Side-chain changes in an antibody Fv against dihydroneopterin aldolase

The starting design is an antibody Fv modelled against 7,8-dihydroneopterin aldolase from Legionellales, where it sits across several helices and the adjoining loops.

Target: MDLLIISALCVKTHIGIYEWEQKITQTLEVDIEIATDKRNCQDKIENTLDYDAIAKKVTSYVENNSFALIETVAENIADLIIKSFAISQINICVSKPNAIKNAKNVSIKIFRTC

Starting design: VH: QVQLQESGPGLVKPSETLSLTCTVSGFSVDDDNVHWVRQAPGKGLEWLGVIDMIDITHYNTPFTSRLTISVDTSKNQFSLKLSSVTAADTAVYYCARNLKKSLDHWGQGTLVTVSS VL: EIVLTQSPDFQSVTPKEKVTITCRASQSESKLRHWYQQKPDQSPKLLIKHVTELASGIPSRFSGSGSGTDFTLTINSLEAEDAATYYCQQSYFGIYTFGQGTKLEIK

Predicted structure:
Amino acid sequence: MDLLIISALCVKTHIGIYEWEQKITQTLEVDIEIATDKRNCQDKIENTLDYDAIAKKVTSYVENNSFALIETVAENIADLIIKSFAISQINICVSKPNAIKNAKNVSIKIFRTC
Amino acid sequence: QVQLQESGPGLVKPSETLSLTCTVSGFSVDDDNVHWVRQAPGKGLEWLGVIDMIDITHYNTPFTSRLTISVDTSKNQFSLKLSSVTAADTAVYYCARNLKKSLDHWGQGTLVTVSS
Amino acid sequence: EIVLTQSPDFQSVTPKEKVTITCRASQSESKLRHWYQQKPDQSPKLLIKHVTELASGIPSRFSGSGSGTDFTLTINSLEAEDAATYYCQQSYFGIYTFGQGTKLEIK
């Protein structure tokens, strides 16, 4: 099983359940792993996953919306990619830095299938 | 060049459904959200709602039972339906593009009059 | 629920004067606050985004600021073409709210 991997995609949005969090922009890190089949691409862009298009669509979606929970961000990114690129299997990890003072980040990792 | 154009009937009878279309160009309905805003004659702007790229909707609270916003990606169009209209729903209806949570481009608007 | 209250509702102004319009939110400071200009029989036009950022093509006589529950639009040296209705707007958890509007007329 081949994987397309986009690591540490930085996206900026309003995230958190508290009012003060909704007033500031915070950076989330998104890790994306997509099951793919490279054997049939024939060196043509239309026959393979466009990782630049995936990154741009995830970034636009997150920047255009606000969220309370990183679980929601992860769920909605997975739904977005599955819908937009006809993906069958995806892993998403969303990390929120400095969410706990003495922790580097808090992350949610999900696996979704179509 | 970003453009938005509202269209629909200018006159709707009370109790019927108001139906509008927003046709967009210069961006893809798959990439950017379009919001609906209305303005009753002589009144201020009133935000109605939005649909996002995964069909999640946010509606202004007074309209949650009557409003349906949808998207047709094959036609590059957004649609609005408002059911059970009254004279209070007479307004100019706008669609506007959302970019980074501001409404940066607006259509010219279409007047809908609710009258028997 | 967010309520935005603008002040004043109406102001008759002299060209070249400084004009300040205030928008008060029911909740404290946010960067998701914008200003729109609407001239008679025209669509609204984005004027200032994210409290202080001028939208593309907007003259530098317009400026925005905010502190606490209040954010303001300032027009330095008013011009006749600035006669319009001005709306503040805020978003909060995906819900957009407009102020009631401030109408500026030229004396």
């Amino acid at each position: 099983m081949d994987l397309l991997i986009i690591s540490a995609l930085c996206v900026k949005t309003h995230i958190g359940i508290y009012e003060w969090e909704q007033k500031i922009t915070q950076t989330l890190e998104v890790d994306i792993e997509i099951a793919t089949d490279k054997r049939n691409c024939q060196d043509k862009i239309e026959n393979t996953l466009d990782y630049d298009a995936i990154a741009k669509k995830v970034t636009s979606y997150v920047e255009n919306n606000s969220f309370a929970l990183i679980e929601t961000v992860a769920e909605n990114i997975a739904d977005l990619i599955i819908k937009s690129f006809a993906i069958s299997q995806i892993n998403i990890c969303v990390s929120k830095p400095n969410a706990i003072k003495n922790a580097k980040n808090v992350s949610i990792k999900i696996f979704r299938t179509c | 060049q970003v453009q938005l154009q509202e269209s629909g009937p200018g006159l709707v009878k009370p109790s019927e459904t108001l139906s509008l279309t927003c046709t967009v160009s210069g961006f893809s309905v798959d990439d950017d959200n379009v919001h609906w805003v209305r303005q009753a004659p002589g009144k201020g702007l009133e935000w109605l709602g939005v649909i996002d790229m995964i069909d999640i909707t946010h509606y202004n609270t007074p309209f949650t039972s009557r409003l349906t916003i949808s998207v047709d990606t094959s036609k590059n169009q957004f649609s609005l339906k408002l059911s059970s209209v009254t004279a209070a729903d007479t307004a100019v209806y706008y669609c506007a593009r959302n970019l980074k949570k501001s409404l940066d481009h607006w259509g010219q608007g279409t007047l809908v009059t609710v009258s028997s | 629920e967010i309520v935005l209250t603008q002040s004043p509702d109406f102001q008759s102004v002299t060209p070249k004067e400084k004009v300040t319009i205030t928008c008060r939110a029911s909740q404290s400071e946010s960067k998701l606050r914008h200003w729109y200009q609407q001239k008679p029989d025209q669509s609204p036009k984005l004027l200032i985004k994210h409290v202080t950022e001028l939208a593309s093509g907007i003259p530098s006589r317009f400026s925005g600021s905010g502190s606490g529950t209040d954010f303001t639009l300032t027009i330095n040296s008013l011009e006749a073409e600035d006669a319009a209705t001005y709306y503040c707007q805020q978003s909060y958890f995906g819900i957009y709210t407009f102020g009631q509007g401030t109408k500026l007329e030229i004396k």

Binder residues carry H: for the heavy chain or L: for the light chain, and residues without a prefix belong to the target. Numbering is sequential along each chain and follows no antibody scheme. All structures and binding outcomes here are computed, not measured.

The heavy chain lays H:M53 and H:I54 against Y61, flanked by salt bridges from H:D31 to K57 and from H:D55 to K83. CDR-H3 meets the stretch from N64 to S66, while the light chain reaches H14, E19, Q22, K23 and A68. Each round is compared with the parent sequence, meaning the best design up to that point.

1. L:S28W replaces a CDR-L1 serine that hydrogen bonds to K23. It yields a binder predicted to be about equivalent to the parent sequence, and is not kept. The tryptophan rests against E19 and Q22 instead, so the new packing may simply offset the lost bond.

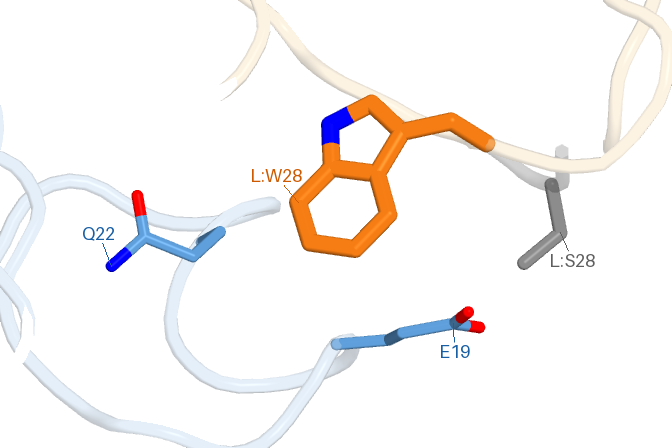
L:S28W near E19 and Q22, with the old binder laid onto the new pose, the old side chain in gray, the new one in orange and target residues in blue. The close-ups each come from a single predicted structure, whose polar contacts are dashed; only those that persist from model to model count as bonds in the text.

2. H:L99I moves the branch point of a CDR-H3 side chain that only grazes N64. Predicted affinity is maintained, and the parent sequence stays. Isoleucine makes the same glancing contact, which suggests that the target hardly distinguishes the two shapes.

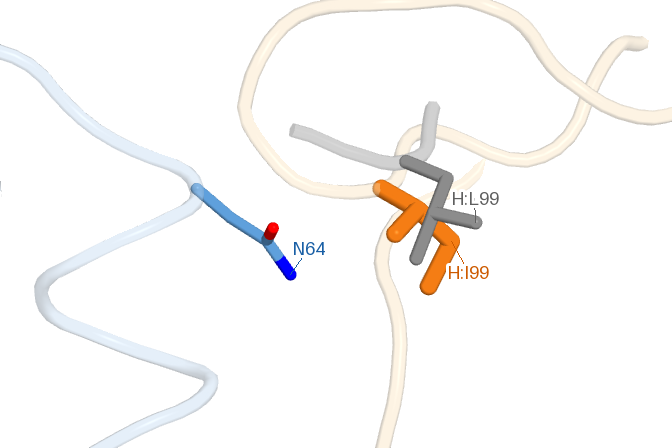
H:L99I beside target residue N64.

3. L:F93N puts a small amide in place of a CDR-L3 ring that lies against Q22 and A68. Grafting it onto the parent sequence loosens the modelled grip, so phenylalanine stays. The variant has no reliable pose to inspect, but asparagine probably cannot replace the ring's broad nonpolar surface.

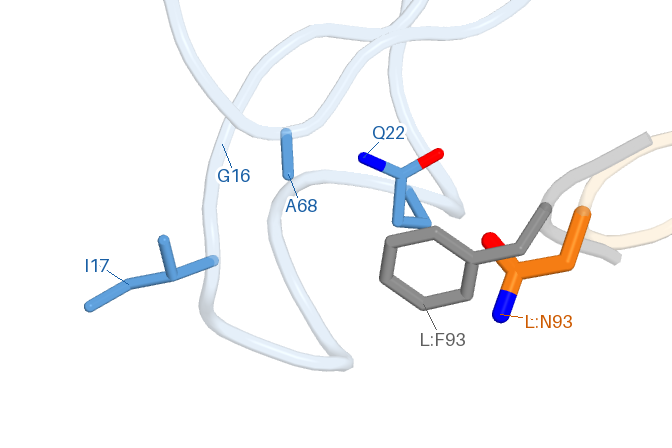
L:F93N with target residues G16, I17, Q22 and A68.

4. H:I54Y changes a CDR-H2 isoleucine nestled among Y61, N76, D79 and L80. The computed verdict is a loss, and the change is dropped. This variant cannot be placed on the target with confidence. A plausible reading is that the patch suits a compact aliphatic group better than a long, flat ring with a polar tip.

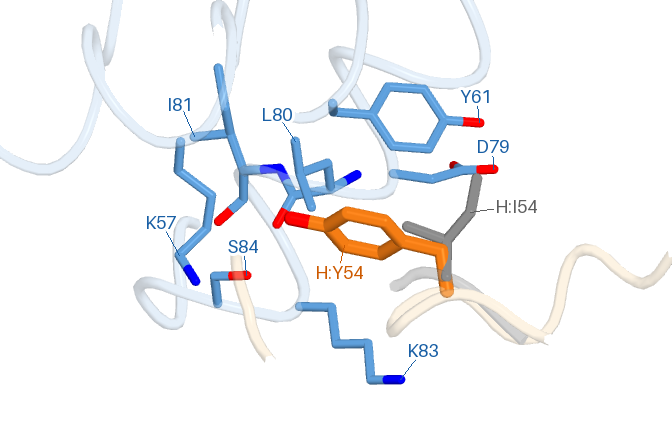
H:I54Y laid onto the earlier design's pose, with target residues including Y61, D79, L80 and K83.

5. L:S30F enlarges a CDR-L1 serine that touches K23. Placed in the parent sequence, it shifts predicted binding unfavorably and is set aside. No dependable pose emerges, so crowding by the phenyl ring near K23 is only a guess at the cause.

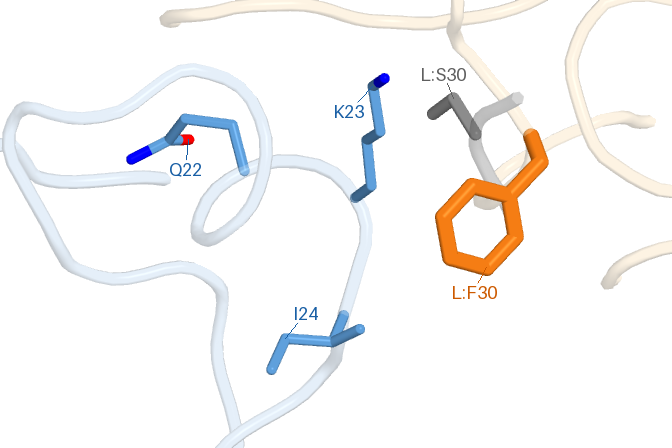
L:S30F with target residues Q22, K23 and I24.

6. H:N98Q adds one methylene to a CDR-H3 asparagine that just brushes N64. The prediction is a large improvement, and this variant becomes the parent sequence. Glutamine hydrogen bonds to the backbone of N64, probably because the extra length brings the same amide chemistry within reach. Elsewhere, H:D31 loses its backbone bond to S60 and H:K101 its packing against S66, apparently affordable costs.

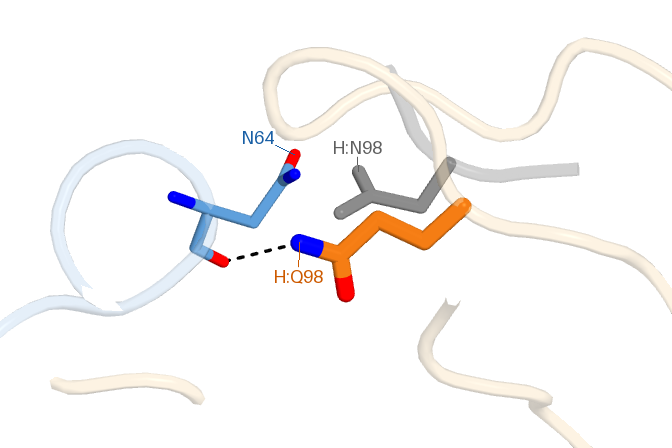
H:N98Q beside target residue N64.

7. H:D31I swaps the CDR-H1 aspartate paired with K57 for a hydrophobic residue. It yields a far looser binder in the prediction, so aspartate stays. Isoleucine bonds to S60 through its backbone but has no charge to offer K57. H:M53 gains contact with L80 while losing its backbone bond to K83, and L:F93 leaves I17. The missing salt bridge is the likeliest cause, though these shifts may contribute.

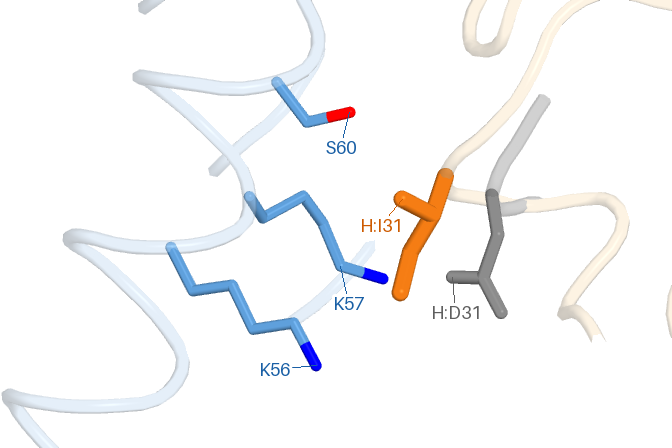
H:D31I with target residues K56, K57 and S60.

8. H:D32Y changes the neighboring aspartate, which has no consistent contact with the target. Predicted affinity increases, and the change is carried forward. Tyrosine has no consistent contact either, so direct interactions do not explain the result. H:M53 now touches S60 and H:K100 forms a salt bridge with E63, hinting at an indirect effect on how the loops sit.

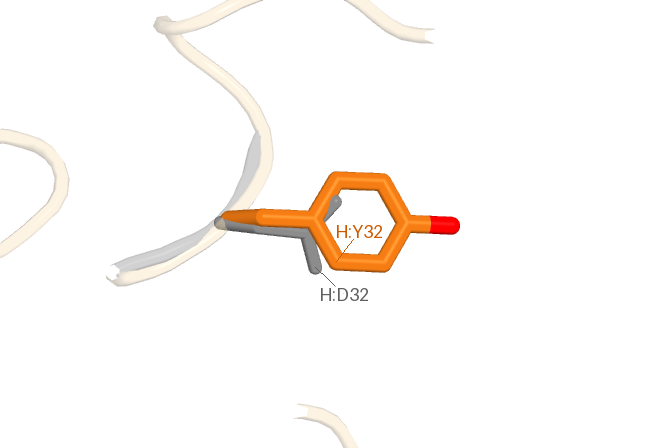
H:D32Y, with no target residue close enough to be drawn.

9. H:I54Y is now applied alongside H:Q98 and H:Y32, with the isoleucine still contacting Y61, N76, D79 and L80. The graft greatly loosens the modelled grip, and the parent sequence stands. Again there is no trustworthy pose. A loss in both backgrounds suggests a local mismatch between tyrosine and this patch.

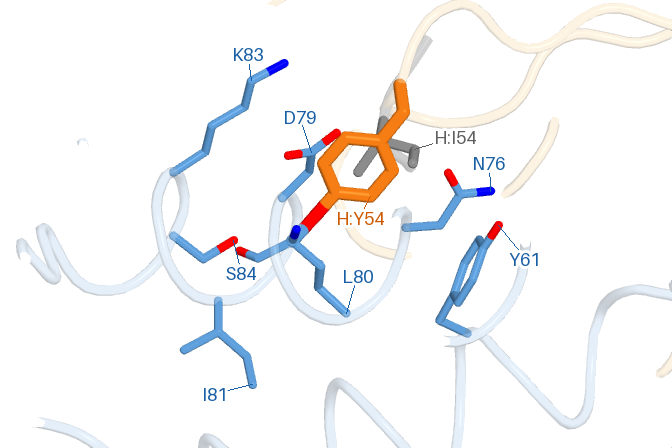
H:I54Y with target residues including Y61, N76, D79 and L80.

10. H:N33L replaces a CDR-H1 asparagine that hydrogen bonds to N65. The computed verdict is a heavy loss, so asparagine is retained. Leucine only skims N64 and N65, and both the H:M53 contact with S60 and the H:K100 bridge to E63 disappear. Because the two side chains are similar in size, the amide's polarity is probably what matters.

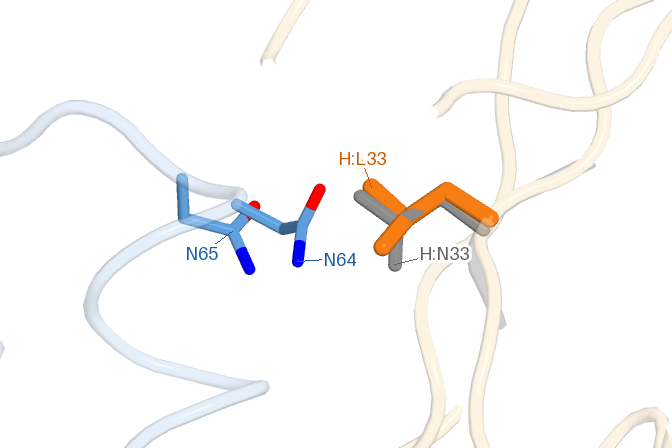
H:N33L with target residues N64 and N65.

11. L:G94N adds a side chain to a CDR-L3 glycine that scarcely reaches S66. It shifts predicted binding favorably and joins the parent sequence. Asparagine rests against S66 and hydrogen bonds to its backbone, plausibly giving the light chain a firmer hold on this loop. The H:K100 bridge to E63 is lost, so that pairing seems dispensable.

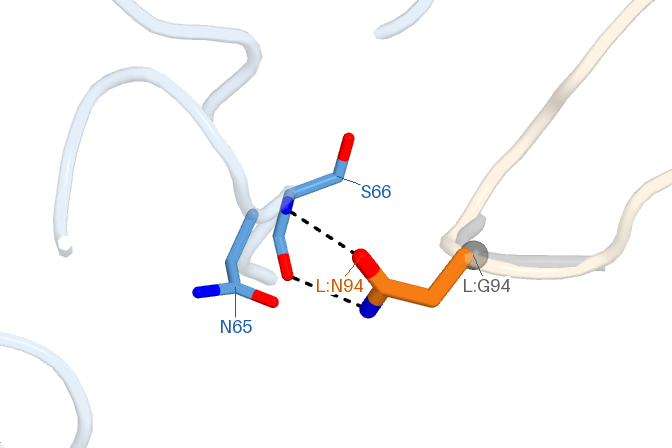
L:G94N with target residues N65 and S66.

12. H:D52E lengthens a CDR-H2 aspartate that both hydrogen bonds to Y61 and lies against it. The prediction is a large regression from the parent sequence, which stays as it is. Glutamate keeps the bond but packs against N65 instead. H:M53 loses S60 and H:I54 loses D79, although L:F93 picks up I17. The added length likely nudges CDR-H2 out of a close fit.

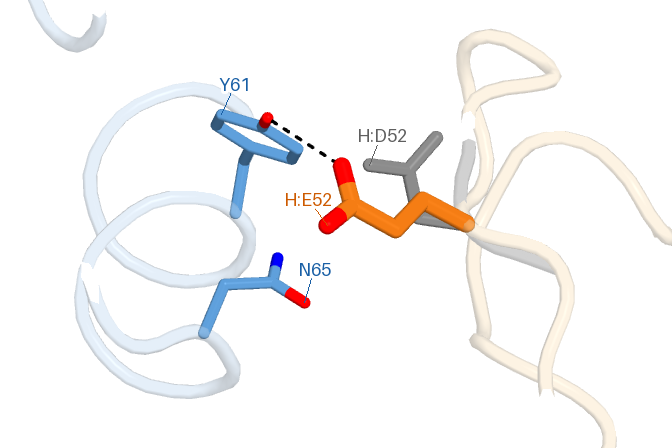
H:D52E with target residues Y61 and N65.

13. H:K101Y replaces a CDR-H3 lysine that hydrogen bonds to the target's H14 and S66, bonds to N64 through its backbone, and lies along N64 and N65. It yields a binder predicted to roughly match the parent sequence, and lysine stays. Tyrosine contacts H14, E63, N64 and N65 and bonds to the backbones of E63 and N65. The H:K100 bridge to E63 returns, while H:Q98 loses a hydrogen bond to N64. The gains and losses appear to cancel.

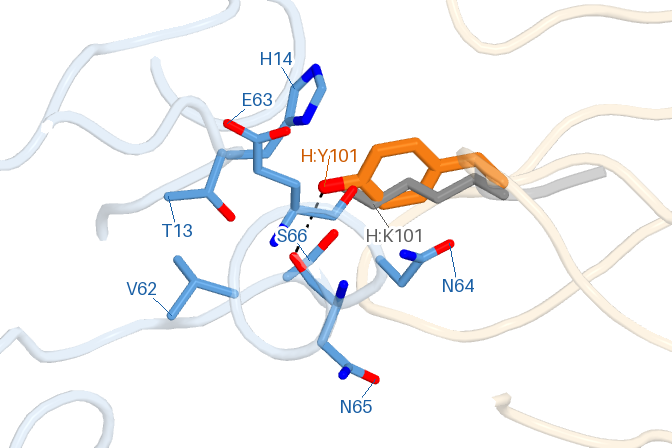
H:K101Y with target residues including H14, E63, N64, N65 and S66.

14. L:N94L puts leucine where asparagine touches S66 and bonds to its backbone. Predicted affinity decreases sharply, and the change is discarded. Leucine settles against N65, while H:Q98 and the H:K101 backbone each lose a hydrogen bond to N64. Together with the glycine comparison, this suggests that the position rewards hydrogen bonding more than filled space.

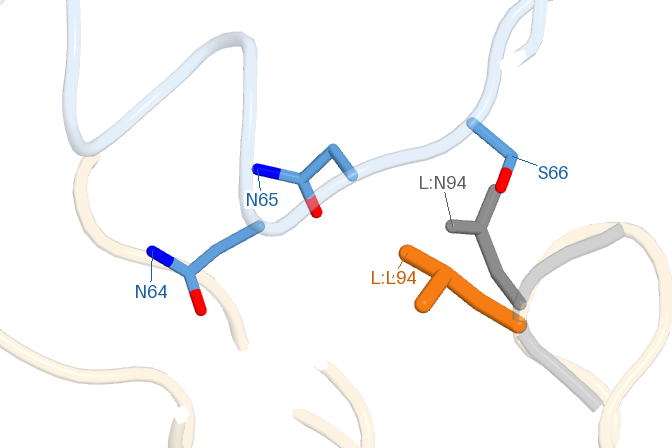
L:N94L with target residues N64, N65 and S66.

15. H:I54H brings an imidazole to the site where isoleucine meets Y61, N76, D79 and L80. Grafted onto the parent sequence, it makes the modelled grip far looser and is not kept. Histidine touches the same residues, but H:D52 loses its hydrogen bond to Y61. As with tyrosine, a flat, partly polar ring seems a poor substitute for a branched hydrocarbon, even when it reaches the same neighbors.

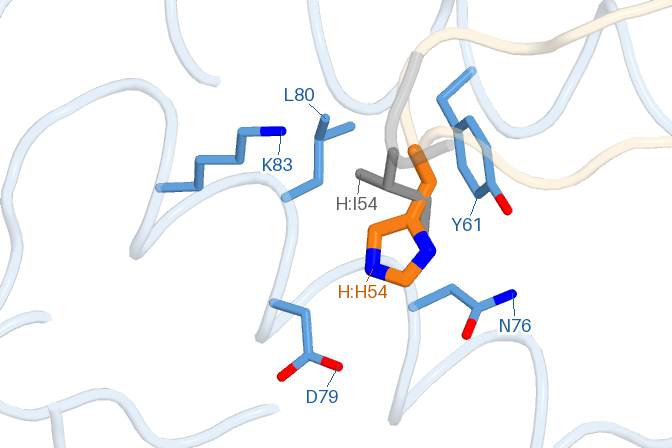
H:I54H with target residues Y61, N76, D79, L80 and K83.

The best design overall comes from round 11 and carries H:N98Q, H:D32Y and L:G94N. It is predicted to bind far better than the start, with a confidently modelled interface.

Final design: VH: QVQLQESGPGLVKPSETLSLTCTVSGFSVDDYNVHWVRQAPGKGLEWLGVIDMIDITHYNTPFTSRLTISVDTSKNQFSLKLSSVTAADTAVYYCARQLKKSLDHWGQGTLVTVSS VL: EIVLTQSPDFQSVTPKEKVTITCRASQSESKLRHWYQQKPDQSPKLLIKHVTELASGIPSRFSGSGSGTDFTLTINSLEAEDAATYYCQQSYFNIYTFGQGTKLEIK

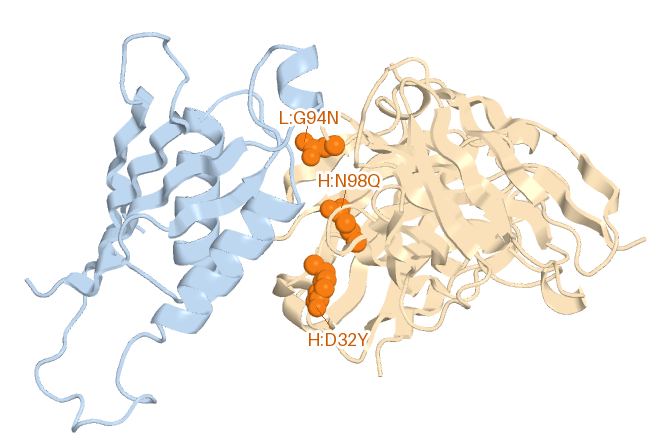
The whole final complex, with the target in pale blue, the binder in pale orange and side chains that differ from the start as orange spheres.

Along the target's N64 to S66 stretch, the predictions favor amides of suitable length: H:Q98 for N64, H:N33 for N65 and L:N94 for the backbone of S66. Around Y61 and L80 they favor aliphatic H:I54 beside the short acid H:D52. An acid at H:31 suits K57, and an aromatic ring at L:93 covers Q22, F67 and A68. Tyrosine is preferred to aspartate at H:32, for reasons that may be indirect. H:M53 and H:D55 also help form the modelled interface, though neither is varied here.

Positions L:28, H:99 and H:101 tolerate the one alternative tried at each. The predictions argue against tyrosine or histidine at H:54, a longer acid at H:52, phenylalanine at L:30 and a small polar residue at L:93. They also strongly disfavor trading the salt bridge at H:31, or the hydrogen bonds at H:33 and L:94, for hydrophobic side chains.